Target, nitrogen regulatory protein PII from Mariprofundus: MKYKKVMAIIISEKLEEVEKALNAMHVSGLSVTQVRGYGEYHNFYRHDMTCRHARIEIFCQTSEANAIARCIMDAAHTGMSGDGIVGILPVEQFYHIRTRSEPCVDSAD
Starting design, a 64-residue minibinder: PSELAQAILEFFYEILATPGQEREHLAMSRRQAAGFIKDPELFSPAGIAELREIYRRLDERIAQ

A model of the two together, with the target as the first chain:
Amino acid sequence: MKYKKVMAIIISEKLEEVEKALNAMHVSGLSVTQVRGYGEYHNFYRHDMTCRHARIEIFCQTSEANAIARCIMDAAHTGMSGDGIVGILPVEQFYHIRTRSEPCVDSAD
Amino acid sequence: PSELAQAILEFFYEILATPGQEREHLAMSRRQAAGFIKDPELFSPAGIAELREIYRRLDERIAQ
Repeated sequence: MKYKKVMAIIISEKLEEVEKALNAMHVSGLSVTQVRGYGEYHNFYRHDMTCRHARIEIFCQTSEANAIARCIMDAAHTGMSGDGIVGILPVEQFYHIRTRSEPCVDSAD
Repeated sequence: PSELAQAILEFFYEILATPGQEREHLAMSRRQAAGFIKDPELFSPAGIAELREIYRRLDERIAQ
């Protein structure tokens, strides 16, 4: 397959550091989803609502996937239990909705 | 089980549910599962039992 999805769960406190490192690599297609409820953003119910981790998803070319995964691991690393996980999954097809372009649909059909 | 531990288990289940993975990436996931099995601070004994089953299923996929 021509494309991969790099996905990760990282400590939320490392999110800015990871985003900065990925931006320095000129990574596109970054999606970030906070894991948990909204309370951490408002801070008025923080005693039982936290966004301790963030889920990252990046659609990239197959040739980039290993380097992106390593970048995330290095930037998010603390060495303590709870640092999270990184995985790489195949993507059958990938489209940009705004441009309606196929950045790399090299179908054998 | 902690929310992180549950999220990690669900992450592994998404990996196992996705066809067409390269052996190299399945092997990386298998290594990660082995590492979590050794982390009693994060996973309860029941969670470690799930991770051992996840490891076994990843091992089967790599052998395919």

PII proteins are small signalling proteins that help bacteria match their metabolism to nitrogen supply. The minibinder was placed against a patch built mostly of β-strands. The patch has a nonpolar centre (target Met7, Ala8, Ile9 and the stretch Ile85 to Pro90), a basic flank (target Lys4, Lys5 and Arg55) and a few polar points, among them Asn66 on a helix and Ser81 in a loop.

Two binder helices and the loop joining them covered this patch. From helix 1, Phe11 sat over the nonpolar centre, while Glu14 formed salt bridges with target Lys5 and Arg55. In the joining loop, Thr18 and Gln21 lay against target Leu89 and Pro90, and Glu22 paired with target Lys4. From helix 2, His25 and Gln32 combined hydrogen bonds with nonpolar contact. Structures and binding changes alike are a computational model's predictions, not observations.

Each mutant below was compared with the parent sequence, meaning the best design up to that point.

Mutant 1: D39N

The D39N mutant was inferior to the parent sequence by the score, so the mutation was not kept. Asp39, in the loop after helix 2, had hydrogen-bonded to target Ser81. The model gave no trustworthy placement for Asn39. The mutation removed a negative charge while keeping a similar size, which suggests that the charge helped at this polar edge.

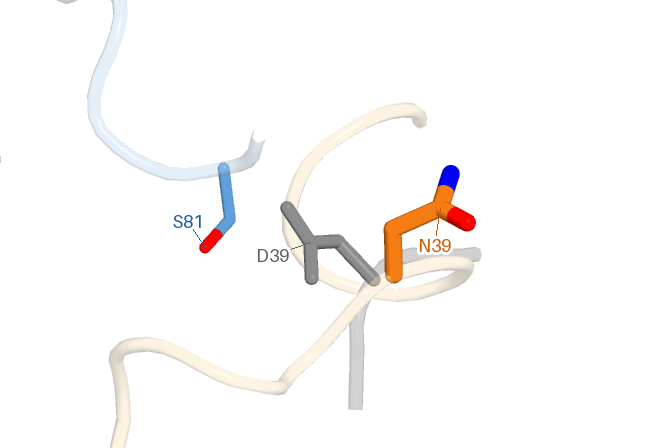
D39N in close-up, with the old side chain in gray, the new one in orange and target Ser81 in blue. Dashes in these pictures mark polar contacts in a single prediction; the text goes by what most predictions agree on, which may be fewer bonds.

Mutant 2: A7K/E41V

The A7K/E41V mutant was predicted to diminish binding severely, and the parent sequence stood. Ala7, on helix 1, had only grazed target Ile9, and Glu41, in the loop after helix 2, had only grazed target Ser81. Neither new side chain was positioned reliably. A charged lysine near an isoleucine is a plausible problem, but the two mutations were not separated.

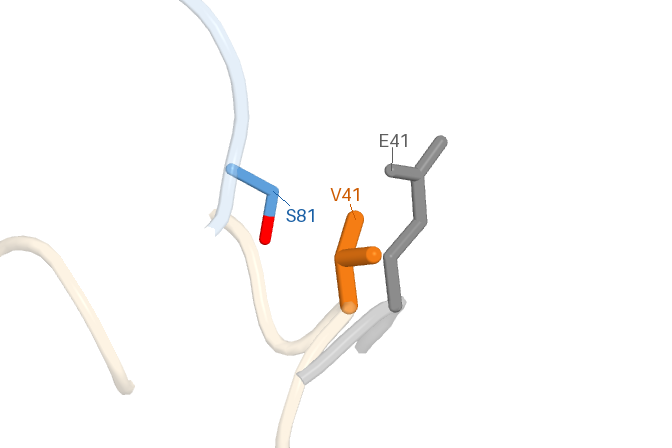
E41V near target Ser81, with the mutant laid onto the earlier design's pose.

Mutant 3: I15V/Q32I

The I15V/Q32I mutant underperformed the parent sequence in silico by a wide margin and was dropped. Ile15, on helix 1, had made slight contact with target Met7 and Leu89. Gln32, on helix 2, had rested on target Ile85 while its side chain hydrogen-bonded to the backbone of target Val86. Isoleucine cannot make that side-chain hydrogen bond, a likely cost, although the pair leaves the share of each mutation open.

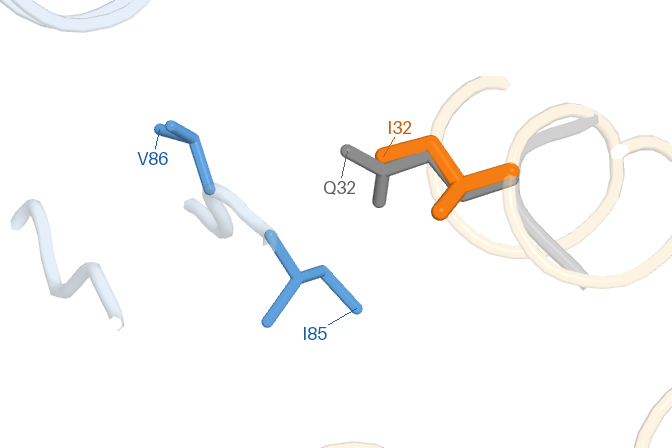
Q32I near target Ile85 and Val86, with the mutant laid onto the earlier design's pose.

Mutant 4: F11W

With F11W, predicted binding was greatly reduced, and the parent sequence was retained. Phe11 had occupied the middle of helix 1's contact surface, touching target Met7, Ala8, Ile9, Ile85, Val86 and Gly87. No dependable pose emerged for Trp11. Tryptophan is also aromatic but larger, so the space over these residues may have been too tight for it.

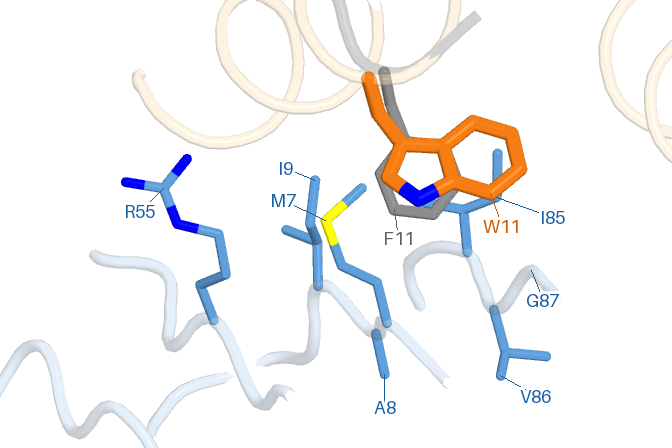
F11W beside target Met7, Ala8, Ile9, Arg55, Ile85, Val86 and Gly87.

Mutant 5: H25T

The H25T mutant was far inferior by the score, and His25 stayed. This residue, near the start of helix 2, had hydrogen-bonded to target Asn66 and lain against target Ile88. The smaller threonine could not be placed with confidence. It has a polar group but no aromatic ring, and probably covered less of the isoleucine.

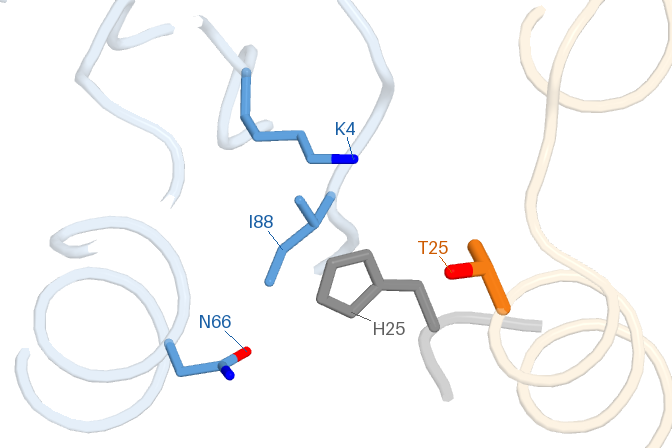
H25T beside target Lys4, Asn66 and Ile88.

Mutant 6: L4Q/H25W

The L4Q/H25W mutant was predicted to weaken binding, and neither mutation was carried forward. Leu4, near the start of helix 1, had contacted target His53 and Gly82; His25 had bridged target Asn66 and Ile88. The modelled positions of both replacements were unreliable. One mutation traded a nonpolar side chain for a polar one and the other installed a bulkier ring, but their effects cannot be told apart.

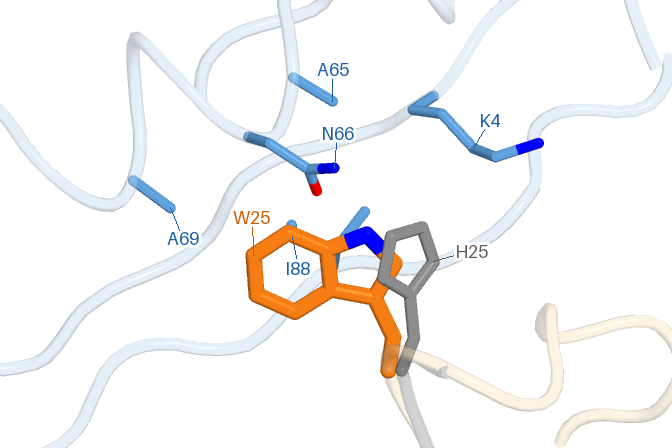
H25W beside target Lys4, Ala65, Asn66, Ala69 and Ile88, with the mutant laid onto the earlier design's pose.

Mutant 7: F11K/G20V

For the F11K/G20V mutant, predicted binding was reduced by a large amount, leaving the parent sequence in place. Phe11 had covered the nonpolar centre of the patch, whereas Gly20, in the joining loop, had only brushed target Pro90. Neither replacement settled into a credible position. Placing a positive charge over nonpolar residues was probably unfavorable, though G20V may also have contributed.

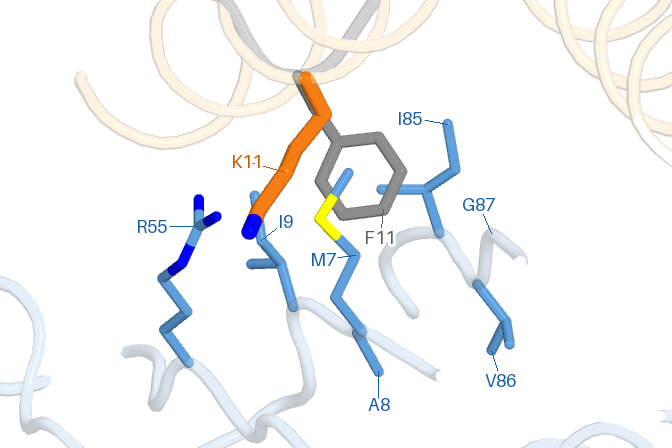
F11K beside target Met7, Ala8, Ile9, Arg55, Ile85, Val86 and Gly87, with the mutant laid onto the earlier design's pose.

Mutant 8: F11E/E14F

The F11E/E14F mutant greatly underperformed in silico, and the parent sequence was unchanged. In effect, the mutations exchanged two side chains one helical turn apart. Phe11 had covered the nonpolar centre; Glu14 had paired with target Lys5 and Arg55 and touched target Met7 and Leu89, despite lying near the like-charged target Glu57. Neither new residue had a reliable pose. The swap probably set charge against nonpolar surface and removed it from the basic flank.

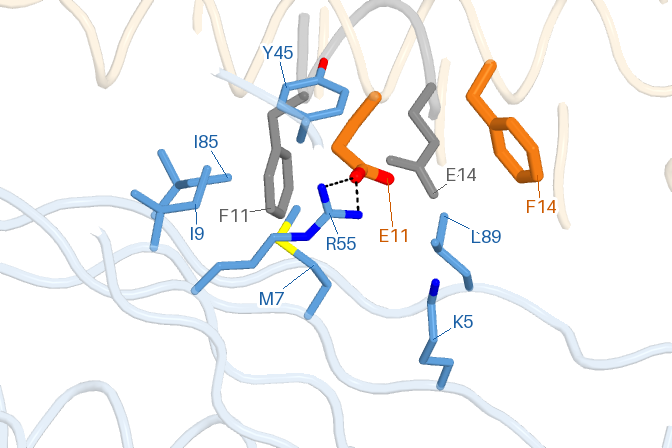
F11E and E14F beside target Lys5, Met7, Ile9, Tyr45, Arg55, Ile85 and Leu89.

Mutant 9: G20A

The G20A mutant was inferior by the score, and glycine was kept. Gly20 had made little contact with target Pro90, and Ala20 made no lasting contact at all. Other residues changed more: the Gln21 side chain gained a hydrogen bond to the backbone of target Ile88, while Glu14 lost its salt bridge with target Lys5 and its contact with target Met7. It also moved away from target Glu57. The weakened hold of Glu14 on the basic flank may explain the result.

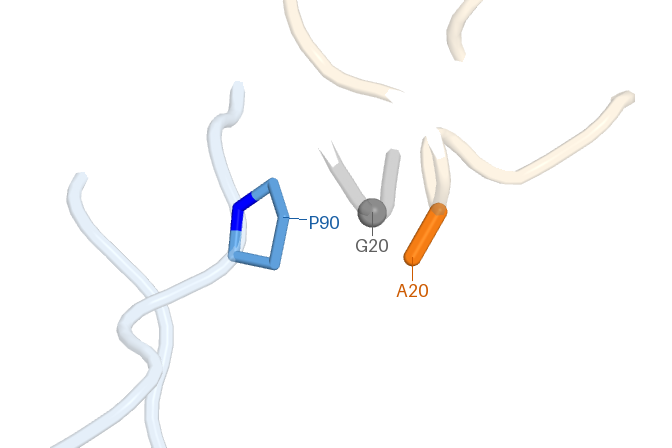
G20A beside target Pro90.

Mutant 10: Q32R

The Q32R mutant was predicted to weaken binding drastically, so Gln32 remained. In the parent sequence it had touched target Ile85 and hydrogen-bonded through its side chain to the backbone of target Val86. Arg32 was not modelled in any position worth trusting. Arginine is longer and positively charged, and probably suited this mostly nonpolar spot less well than neutral glutamine.

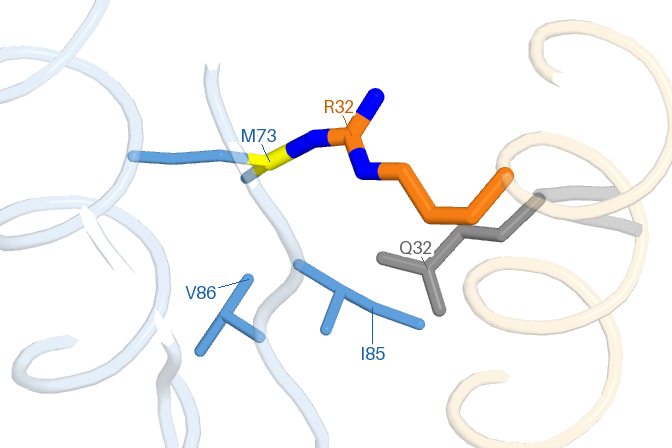
Q32R beside target Met73, Ile85 and Val86.

Mutant 11: D59E

The D59E mutant outperformed the parent sequence in silico by a wide margin and became the new parent sequence. Residue 59 lies on helix 3, and neither Asp59 nor Glu59 made a steady contact with the target. The mutation kept the negative charge and lengthened the side chain. Nothing in the contacts at this position explains the large predicted gain.

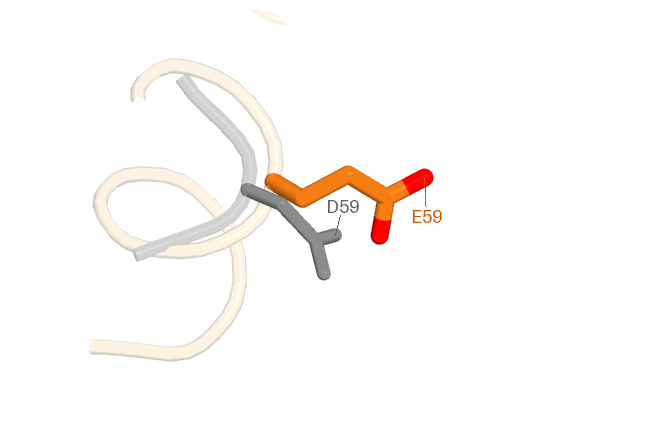
D59E on helix 3 of the binder, with no target residue close enough to be drawn.

Mutant 12: E22D

The E22D mutant was predicted to diminish binding relative to the D59E parent sequence, and it was set aside. Glu22, in the joining loop, had both paired with target Lys4 and lain along its side chain. Asp22 kept the salt bridge but lost the packing. Aspartate is shorter, so reduced coverage of the lysine is a reasonable explanation.

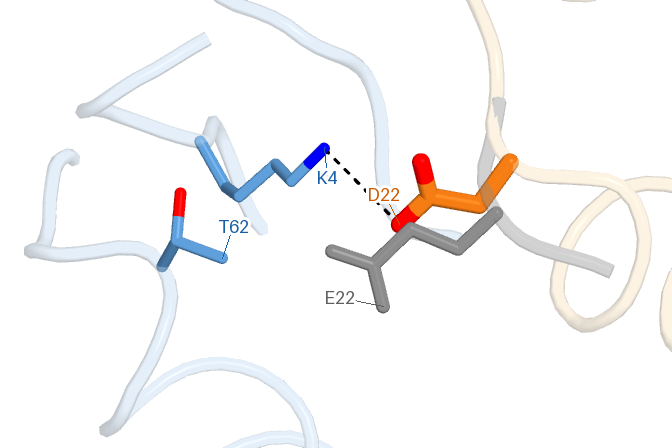
E22D beside target Lys4 and Thr62.

Mutant 13: Q21M/S29M

The Q21M/S29M mutant was superior by the score, and both mutations entered the parent sequence. Gln21 had touched target Leu89 and Pro90; Met21 held both and added target Ile88. On helix 2, Ser29 had no steady contact, whereas Met29 reached target Ile85. Nearby, Met28 gained target Val86, while Glu14 lost target Leu89. Extra nonpolar contact probably helped, but this mutant alone does not show which methionine mattered.

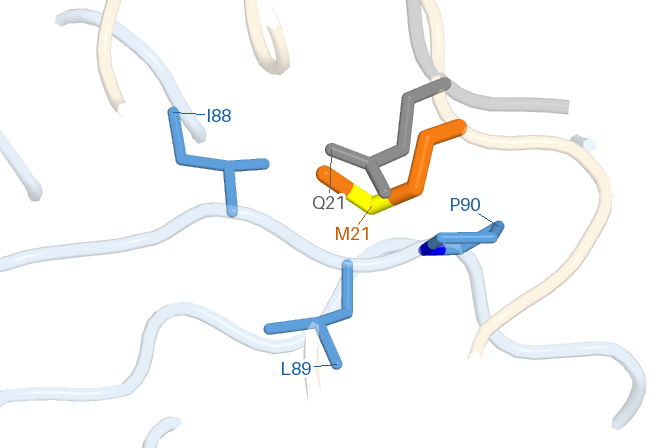
Q21M beside target Ile88, Leu89 and Pro90.

Mutant 14: E22F

With E22F, predicted binding was essentially unchanged, and the parent sequence kept Glu22. The salt bridge with target Lys4 disappeared, but Phe22 still lay against that lysine and also reached target Thr62. The broader contact of the aromatic ring may have offset the lost charge pairing.

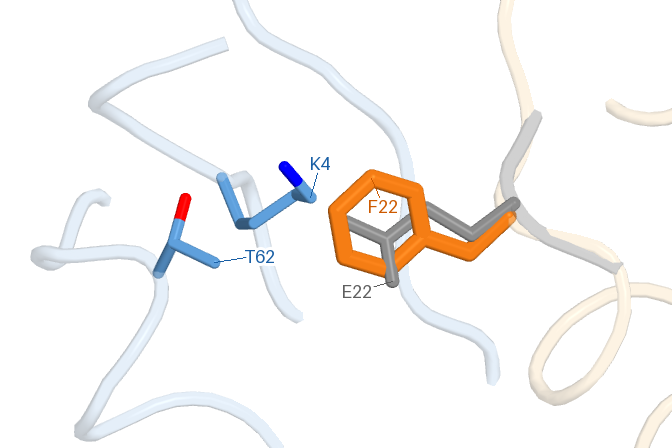
E22F beside target Lys4 and Thr62.

Mutant 15: F11W/E41Q

The F11W/E41Q mutant was far inferior to the parent sequence by the score and went no further. Phe11 still covered the same six target residues, from Met7 to Ile9 and from Ile85 to Gly87, and Glu41 still made only slight contact with target Ser81. Neither Trp11 nor Gln41 was placed confidently. The result is consistent with tryptophan being too large at position 11, though E41Q could have added to the loss.

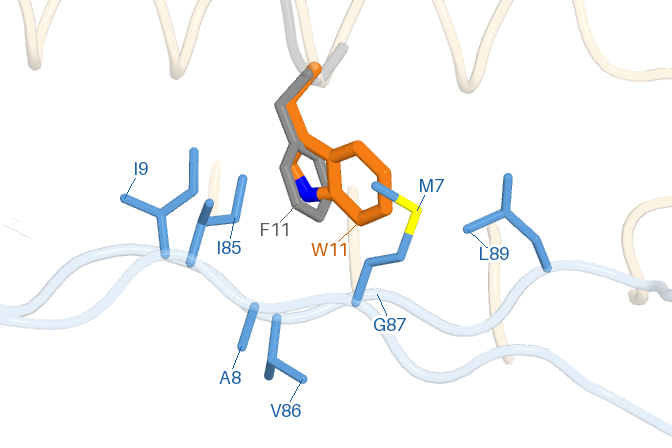
F11W beside target Met7, Ala8, Ile9, Ile85, Val86, Gly87 and Leu89.

Mutant 16: E3A

The E3A mutant was predicted to bind about as well as the parent sequence, and the mutation was not adopted. Glu3, near the start of helix 1, had lain against target Gly37, and the much smaller Ala3 did the same. Glycine offers no side chain to pair with a charge, so the carboxylate probably contributed little here.

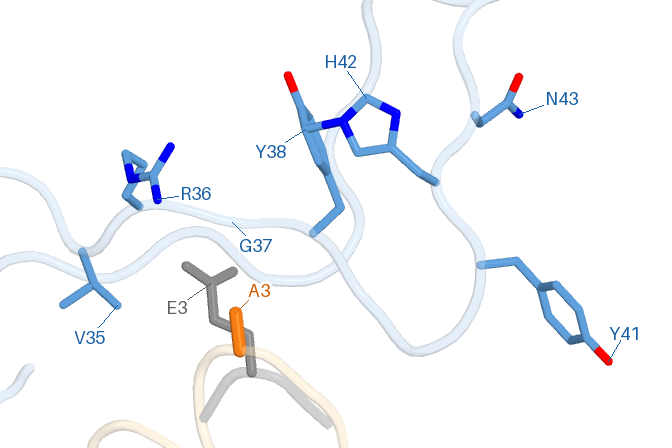
E3A beside target Val35, Arg36, Gly37, Tyr38, Tyr41, His42 and Asn43.

Mutant 17: M28W/L42Y

The M28W/L42Y mutant was predicted to weaken binding, and the parent sequence was kept. Met28, on helix 2, had touched target Val86 and Gly87; Trp28 lost the glycine but reached target Ala69, Met73 and Ile88. In the loop after helix 2, Leu42 had barely met target Ser81, whereas Tyr42 covered Ser81 and Gly82. Glu41 gained a hydrogen bond to Ser81, and Glu14 came close to the like-charged target Glu57. Contacts grew overall, so they do not clearly explain the loss.

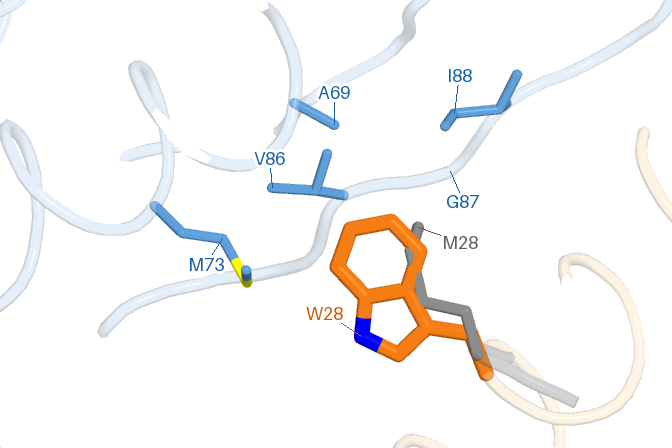
M28W beside target Ala69, Met73, Val86, Gly87 and Ile88.

Mutant 18: M21Q

The M21Q mutant was predicted to diminish binding strongly, so Met21 stayed. This mutation restored the original glutamine while leaving Met29 in place. Gln21 kept only target Pro90, losing Ile88 and Leu89. Glu14 regained target Leu89, but Glu22 no longer lay along target Lys4. The nonpolar methionine probably suited this greasy strand better, and the result ties at least part of the earlier gain to position 21.

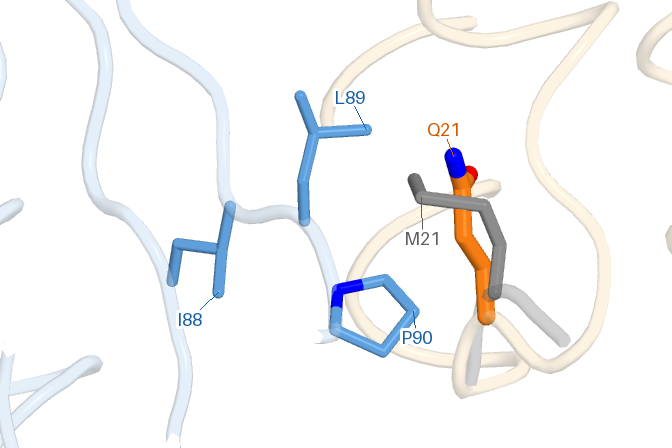
M21Q beside target Ile88, Leu89 and Pro90.

Mutant 19: Q32E

The Q32E mutant underperformed the parent sequence in silico and was not kept. Gln32 had hydrogen-bonded through its side chain to the backbone of target Val86. Glu32 lost that bond and lay against target Ile85 instead. Nearby, Ile8 lost target Ile85 and Met28 lost target Gly87, while Met29 gained Gly87. The two side chains are similar in size, so the added negative charge is the likeliest cause.

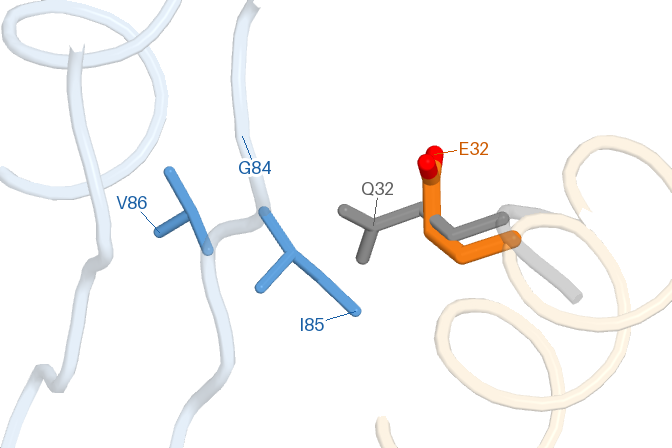
Q32E beside target Gly84, Ile85 and Val86.

Overall best design

The best design was the parent sequence carrying Q21M/S29M/D59E, predicted to bind far better than the starting design.

Final sequence: PSELAQAILEFFYEILATPGMEREHLAMMRRQAAGFIKDPELFSPAGIAELREIYRRLEERIAQ

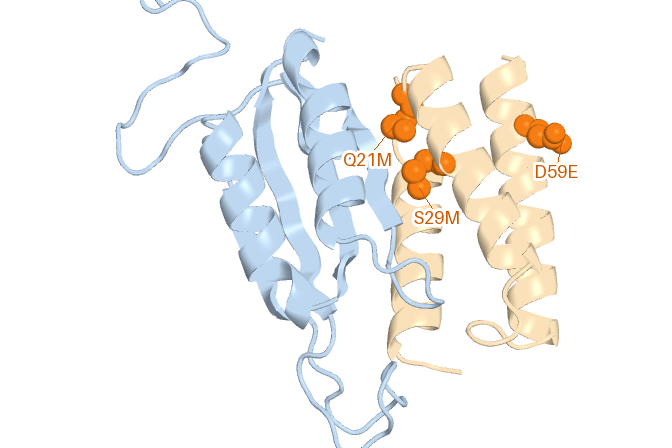
The whole complex, with the target in pale blue, the binder in pale orange and the side chains that differ from the starting design as orange spheres.

What this target wants from a binder

The predictions favor a nonpolar core flanked by well-placed polar groups. Position 11 carried the centre of the interface and favored phenylalanine: tryptophan alone was far worse, and mutants that included lysine or glutamate there also failed badly. Position 21 favored methionine over glutamine against target Ile88, Leu89 and Pro90. Methionine at position 29 came along with that gain, but its own share is unknown.

Position 32 favored a neutral polar side chain that can hydrogen-bond to the backbone of target Val86. Arginine and glutamate each lowered the prediction, as did isoleucine when paired with I15V. Position 25 favored histidine, which served both target Asn66 and Ile88; threonine was much worse, while tryptophan was tried only alongside L4Q.

At the edges, acidic residues suited the basic flank. Glu14 faced target Lys5 and Arg55, though it was replaced only together with Phe11. At position 22, reach along target Lys4 seemed to matter more than charge, since phenylalanine matched glutamate and the shorter aspartate did not. Asp39 was preferred over asparagine near target Ser81, and Gly20 over alanine in the joining loop. Position 3 tolerated alanine.

The predictions advise against charge over the nonpolar centre, oversized rings at position 11, and loss of the polar group at position 32. More contact was not always better, as M28W/L42Y showed. The large gain from D59E, away from the interface, remains unexplained by contacts.